Designing a minibinder against YtrA

The target is the HTH-type transcriptional repressor YtrA from Gammaproteobacteria.

Target sequence: MFSLQPSSGIPIYQQIVDQVRSQIASGGLTAGASLPSVRSMASDLGVNPMTVSKAYSILERDEVVVRRPGVGMLVSQNTQSPTDLLKPKATELAESARALGMSRDQLLALVAIQWKGEDV

Starting binder: SEAERISDEYEDAFASAMDKFLDKLAASSSSSSSAEEEREEADEAFFWAFDNVPENSPEYKEFKRKASKAKTLDDFRDIIRYLKSLMERAQQ

In silico complex, binder last:
Amino acid sequence: MFSLQPSSGIPIYQQIVDQVRSQIASGGLTAGASLPSVRSMASDLGVNPMTVSKAYSILERDEVVVRRPGVGMLVSQNTQSPTDLLKPKATELAESARALGMSRDQLLALVAIQWKGEDV
Amino acid sequence: SEAERISDEYEDAFASAMDKFLDKLAASSSSSSSAEEEREEADEAFFWAFDNVPENSPEYKEFKRKASKAKTLDDFRDIIRYLKSLMERAQQ
Repeated sequence: MFSLQPSSGIPIYQQIVDQVRSQIASGGLTAGASLPSVRSMASDLGVNPMTVSKAYSILERDEVVVRRPGVGMLVSQNTQSPTDLLKPKATELAESARALGMSRDQLLALVAIQWKGEDV
Repeated sequence: SEAERISDEYEDAFASAMDKFLDKLAASSSSSSSAEEEREEADEAFFWAFDNVPENSPEYKEFKRKASKAKTLDDFRDIIRYLKSLMERAQQ
């Protein structure tokens, strides 16, 4: 589910783009999955349909999604690199860690520990 | 308010026409350089029109008239040509 922050200074269409990419990276949207229609997404988010259209155009141009006539916008089978897929989650983690007062090195160490799924 | 409701219709009209064009364009051709260029021209025209063509303008009324009659890909190309002409006049 998408969560917009109108006061963040980031344009709403860019937030939609970023969150679609994040959902793909996290597995919330898989290859071949349908995005909501422009109208449905705009209604659900309470935003201008043209804002959603702009976000979807950016995603289509970047080949993150593909338009299927009569069906809608689908997540592309030709997906992003591993780095691109994980970037939104990494950004969120870094922001959260900084807000909690963690240093960069502390965060990197935490991530390294989690790499193997180690027990405490 | 009525102003907010009027704005919603205005916003929906451009998005609806744009979406119909893009679906018809995709149905008429596979991903090609020519189709991608036409899509980008349409994006530019529709996004500009949304930002610059007021709901109470004769230009918006003409757009709505064309959109209400549009059925074929060429009909939507006429709409895009019209919007591009408005954009080009405004950018002189």

All structures and binding effects described here come from computation, and none has been measured in the laboratory.

1. The variant p.Glu11Phe + p.Asp43Tyr + p.Phe47Tyr is a poorer predicted binder than the starting design. Glu11, on binder helix 1, hydrogen-bonds to target Asn48. On binder helix 2, Asp43 grazes target Ser57, while Phe47 lies against target Met50, Ser53, Lys54 and Ser57. The variant has no reliable placement, so lost hydrogen bonding and added bulk are only possible causes.

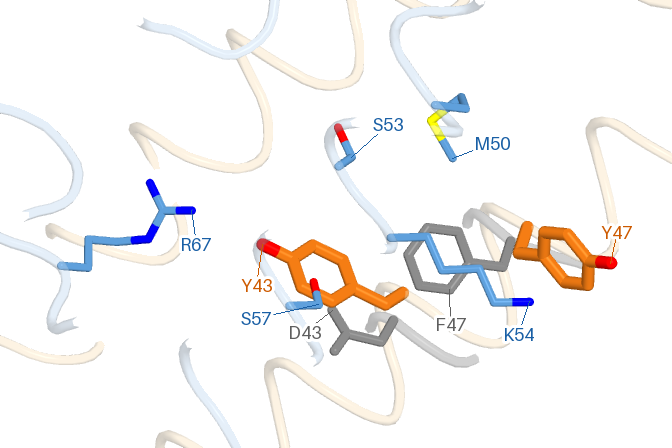
Binder p.Phe47Tyr + p.Asp43Tyr laid onto the earlier pose, with old side chains gray, new ones orange, and target Met50, Ser53, Lys54, Ser57 and Arg67 blue. Throughout, dashed lines are the polar contacts of just the one model drawn; the text goes by what most predictions agree on, which may be fewer bonds.

2. With p.Ser16Asp + p.Glu36Ala, predicted affinity increases, and this becomes the working design. Binder Ser16 only brushes target Arg39, whereas aspartate forms a salt bridge with it. Binder Glu11 also gains contact with target Pro49. Binder position 36 has no lasting target contact either way, making the new charge pair the likelier explanation.

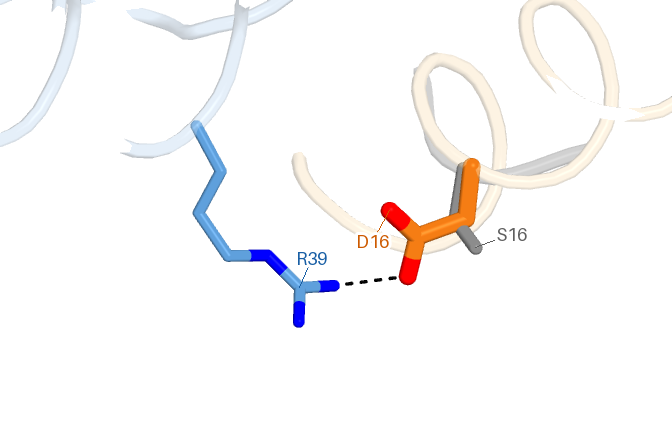
Binder p.Ser16Asp beside target Arg39.

3. The pair p.Ala15Lys + p.Glu40Leu is predicted to be very harmful and is dropped. Binder Ala15 sits against target Pro49 and Met50, while binder Glu40 just reaches target Arg61. No dependable pose emerges. A long, charged lysine may fit poorly on the nonpolar patch, though losing an acid near arginine could also matter.

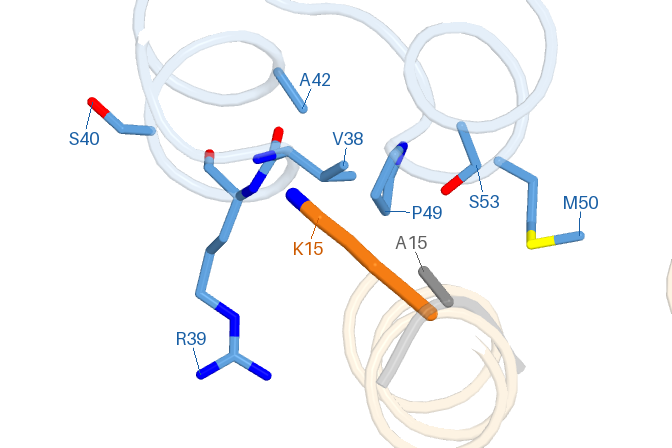
Binder p.Ala15Lys laid onto the earlier pose, near target Val38, Arg39, Pro49, Met50 and Ser53.

4. The variant p.Glu2Ala + p.Glu11Gln + p.Asp19Glu is superior by the score, and all three edits carry forward. Binder Gln11 touches target Asn48 as well as Pro49. Binder Glu19 keeps the salt bridge to target Arg67 and, one methylene longer, also reaches target Val38. Target Ser57 trades a hydrogen bond from binder Asp43 for one from binder Arg39. Binder position 2 stays off the interface, so the broader contacts at 11 and 19 plausibly account for the gain.

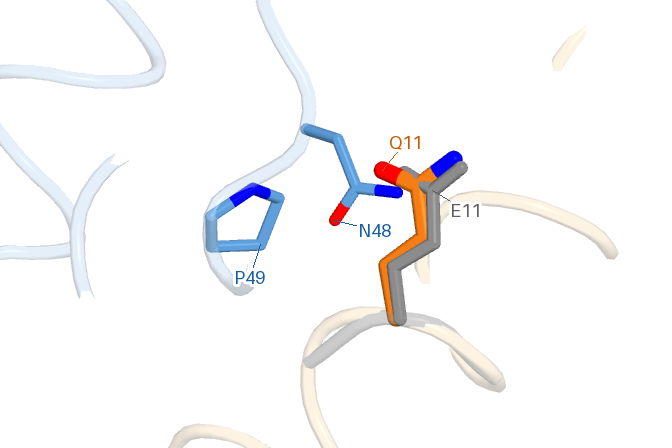
Binder p.Glu11Gln with target Asn48 and Pro49.

5. Next, p.Asp43Ala + p.Met87Lys is predicted to strengthen binding and joins the working design. Binder Asp43 has by now formed a salt bridge with target Arg61, which alanine gives up, merely skimming target Ser57. Binder Arg39 loses its bond to that serine but settles against target Glu60, and binder Glu40 meets target Arg61. Position 87, on binder helix 4, makes no stable target contact. This exchange does not clearly explain the improvement.

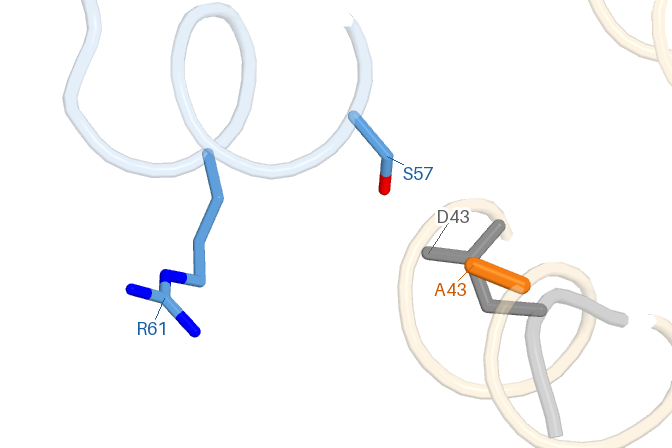
Binder p.Asp43Ala near target Ser57 and Arg61.

6. The variant p.Met18Tyr + p.Lys20Ser is a better predicted binder and becomes the working design. Met18, on binder helix 1, hardly reaches target Ser53 and Ser57. Tyrosine rests against the first and hydrogen-bonds to the second, and binder Glu19 gains a hydrogen bond to target Ser53. A ring with a polar tip seems well matched to these small hydroxyl side chains. Binder position 20 does not engage the target.

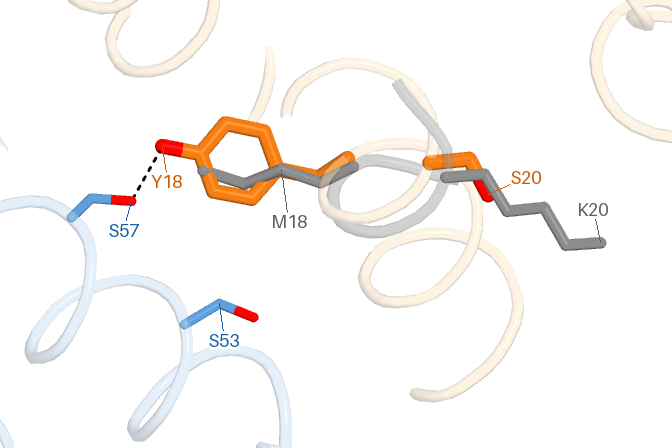
Binder p.Met18Tyr + p.Lys20Ser with target Ser53 and Ser57.

7. Predicted affinity decreases sharply with p.Leu22Arg + p.Phe47Met, and the working design stands. Binder Leu22 lies along target Arg67, and binder Phe47 covers target Met50, Ser53 and Lys54. The variant cannot be placed with confidence. Arginine beside arginine could be repulsive, and flexible methionine lacks the ring's flat surface, but their effects cannot be separated.

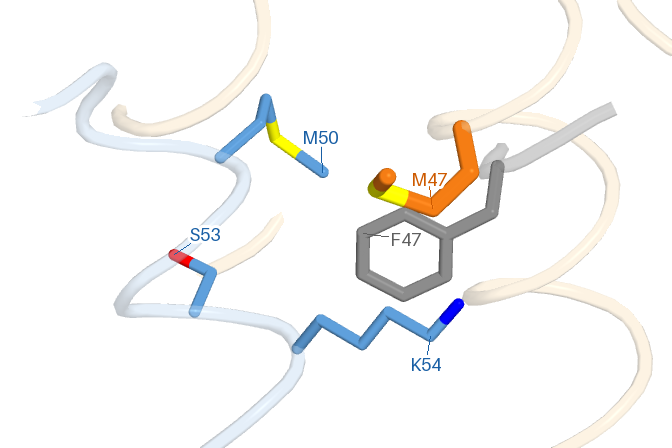
Binder p.Phe47Met with target Met50, Ser53 and Lys54.

8. The combination p.Phe14Leu + p.Tyr18Ser is far inferior by the score and is discarded. It removes two rings from binder helix 1, one against target Met50 and one spanning target Ser53 and Ser57. The resulting pose is uncertain. Serine keeps a hydroxyl but probably cannot reach as tyrosine does.

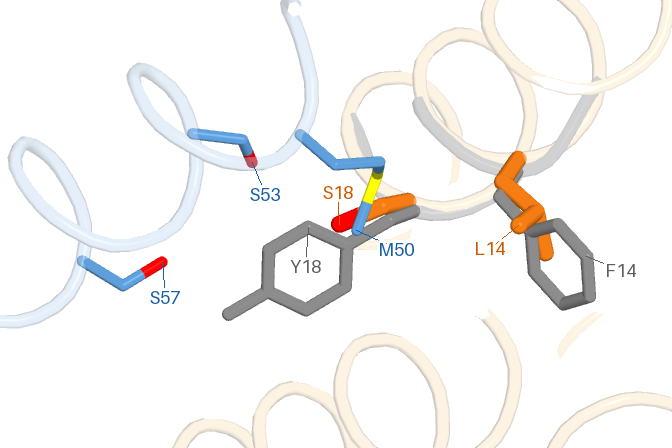
Binder p.Tyr18Ser + p.Phe14Leu facing target Met50, Ser53 and Ser57.

9. The variant p.Tyr18Val + p.Ala26Ser + p.Phe46Leu is predicted to weaken binding greatly and is not kept. Binder Val18 touches target Met50 instead of the two serines. Binder Ser26 retains target Pro69 but loses Arg67, and binder Leu46 loses phenylalanine's marginal contact with target Met50. Binder Arg39 also stops packing against target Glu60. Binder Phe47 picks up target Ser57, apparently too little to compensate.

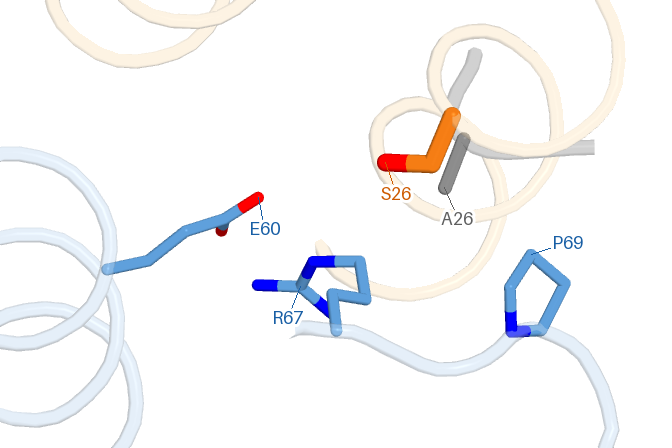
Binder p.Ala26Ser near target Glu60, Arg67 and Pro69.

10. With p.Phe47Ile + p.Phe50Leu, the design is a much poorer predicted binder, so both phenylalanines stay. These helix 2 rings share target Met50, with binder Phe50 also touching target Asn48. The variant finds no convincing pose. Both replacements are hydrophobic, which suggests that size or shape matters for at least one of these positions.

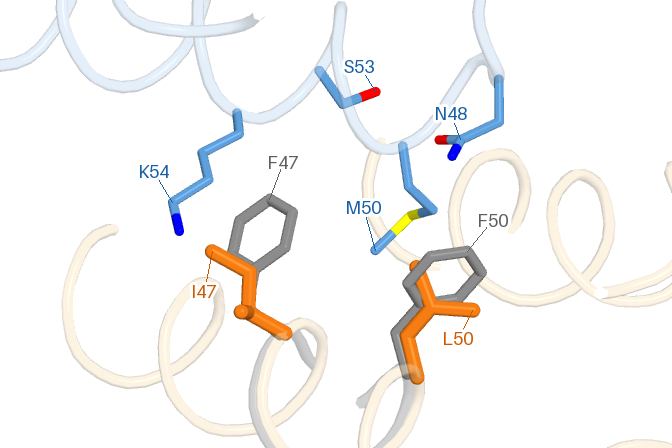
Binder p.Phe47Ile + p.Phe50Leu laid onto the earlier pose, against target Asn48, Met50, Ser53 and Lys54.

11. The pair p.Phe14Met + p.Leu22Tyr is predicted to be very harmful and is set aside. It removes a binder ring from target Met50 and introduces one beside target Arg67. Without a trustworthy pose, lost packing at the first site cannot be distinguished from crowding at the second.

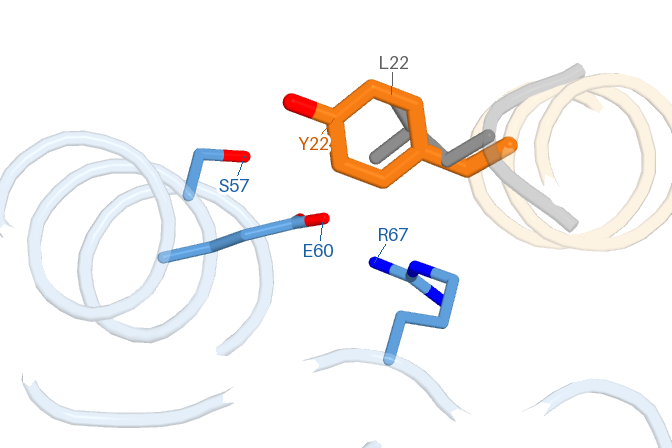
Binder p.Leu22Tyr near target Ser57, Glu60 and Arg67.

12. Predicted affinity decreases steeply for p.Ala15Gly + p.Tyr18Phe + p.Phe50His, and none is retained. Binder Gly15 loses target Pro49 and scarcely touches Met50. Binder Phe18 contacts both target serines but has no hydroxyl to bond with Ser57, while binder His50 keeps target Met50 and loses Asn48. Binder Phe14 and Phe47 also lose target Met50 and Ser53, respectively. The loosening is too widespread to assign to one edit.

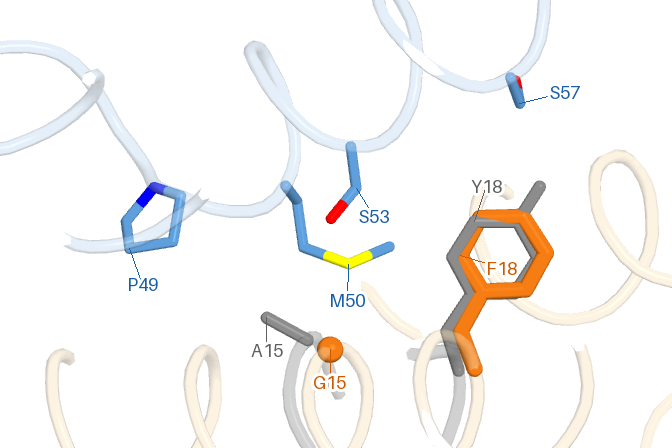
Binder p.Tyr18Phe + p.Ala15Gly with target Pro49, Met50, Ser53 and Ser57.

13. The variant p.Leu22Ser + p.Arg39Gln is much inferior by the score and goes no further. Binder Ser22 still touches target Arg67, but neutral binder Gln39 loses arginine's packing and salt bridge with target Glu60. Target Ser57 loses its hydrogen bond to binder Tyr18 while gaining contact with binder Phe47. The broken polar links are a reasonable explanation.

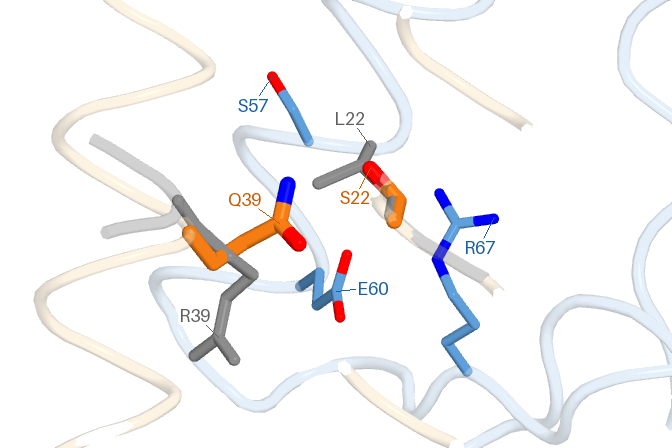
Binder p.Leu22Ser + p.Arg39Gln with target Ser57, Glu60 and Arg67.

14. Together, p.Asp23Gln + p.Arg39Trp are predicted to weaken binding substantially, so neither is adopted. They remove the binder's side of two salt bridges, Asp23 to target Arg67 and Arg39 to target Glu60. No reliable pose results, which would fit a need for complementary charges, although tryptophan's bulk may contribute.

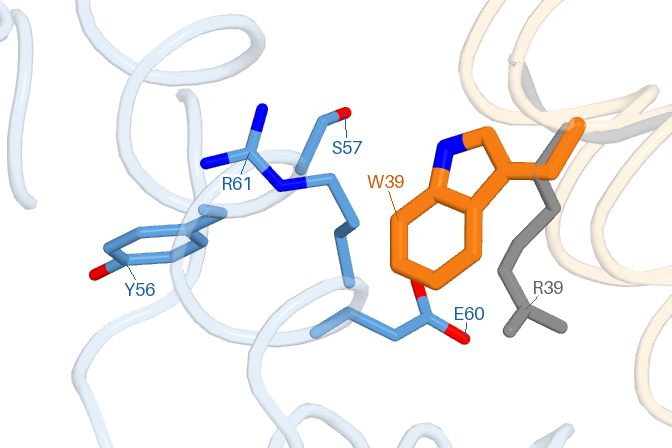
Binder p.Arg39Trp laid onto the earlier pose, near target Tyr56, Ser57, Glu60 and Arg61.

15. The variant p.Ile6Pro + p.Ala26Trp + p.Ala27Glu is a far poorer predicted binder and is dropped. Binder Trp26 and Glu27 keep the alanines' partners, target Pro69 for both and Arg67 for position 26. Binder Pro6 lies off the interface. However, binder Arg39 loses target Glu60 entirely, and binder Phe47 loses target Ser53. The larger side chains may shift how the binder sits.

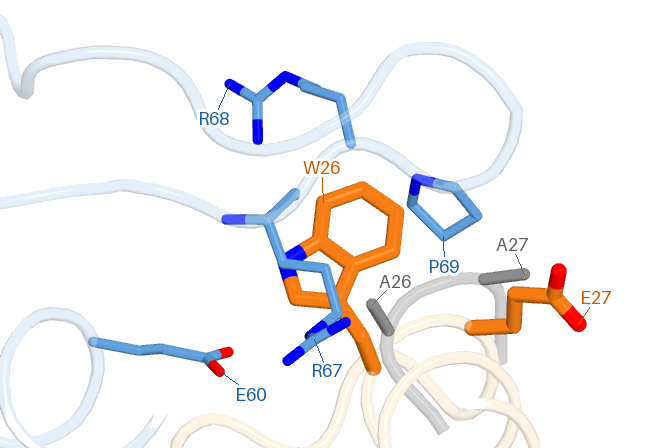
Binder p.Ala26Trp + p.Ala27Glu near target Glu60, Arg67, Arg68 and Pro69.

16. For p.Tyr18His + p.Ser34Glu, predicted affinity decreases, leaving the working design unchanged. Binder His18 hydrogen-bonds to target Ser53 rather than Ser57, and binder Glu19 loses its own bond to Ser53. Binder position 34 makes no persistent target contact, so the shorter reach of histidine is the likelier cause.

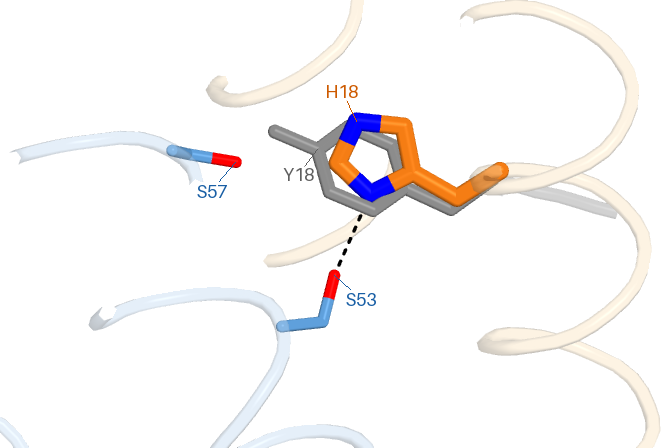
Binder p.Tyr18His with target Ser53 and Ser57.

17. The variant p.Tyr18His + p.Leu22Ala is inferior by the score and is not kept. Binder His18 again bonds to target Ser53 in place of Ser57. Binder Ala22 still touches target Arg67, and binder Phe47 gains target Ser57. Both histidine variants fall less than those with serine, valine or phenylalanine at 18, hinting that a polar ring partly substitutes, though the accompanying edits differ.

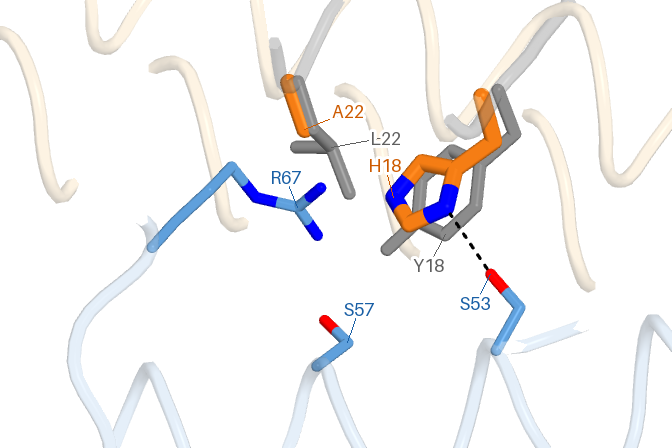
Binder p.Tyr18His + p.Leu22Ala with target Ser53, Ser57 and Arg67.

The best design is variant 6, which accumulates the edits of variants 2, 4, 5 and 6. It is a far better predicted binder than the starting design, with a confidently modelled interface.

Final binder: SAAERISDEYQDAFADAYESFLDKLAASSSSSSSAAEEREEAAEAFFWAFDNVPENSPEYKEFKRKASKAKTLDDFRDIIRYLKSLKERAQQ

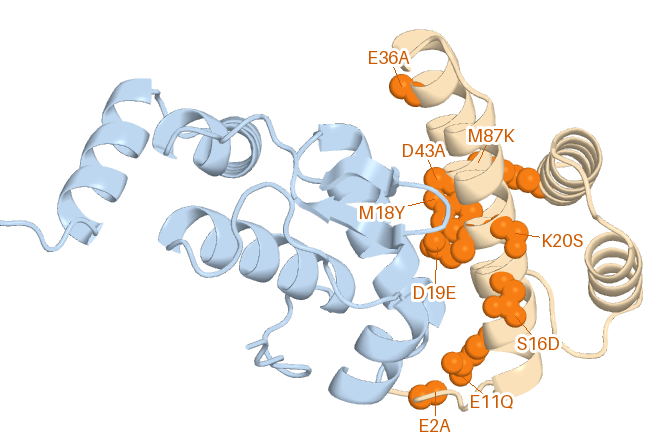
The final complex, with the target pale blue, the binder pale orange and side chains that differ from the start as orange spheres.

The predictions favor a binder that surrounds target Met50 with the aromatic Phe14, Phe47 and Phe50, with a small Ala15 against target Pro49 and Met50, and Gln11 beside target Asn48. Target Ser53 and Ser57 appear best served by binder Tyr18, which supplies both a ring and a far-reaching hydroxyl. Around this core, they favor complementary charges: binder Asp12 and Asp16 for target Arg39, binder Glu19 and Asp23 for target Arg67, and binder Arg39 for target Glu60. Binder Leu22, Ala26 and Ala27 give compact nonpolar contact with the target's Arg67 and Pro69 region.

The predictions disfavor replacing the binder's interface rings, neutralizing positions 23 and 39, or putting bulky or charged residues at 15, 22, 26 and 27. Not every salt bridge is needed, since the design improves in the variant that gives up binder Asp43. Because every variant combines edits, these preferences for individual positions remain inferences.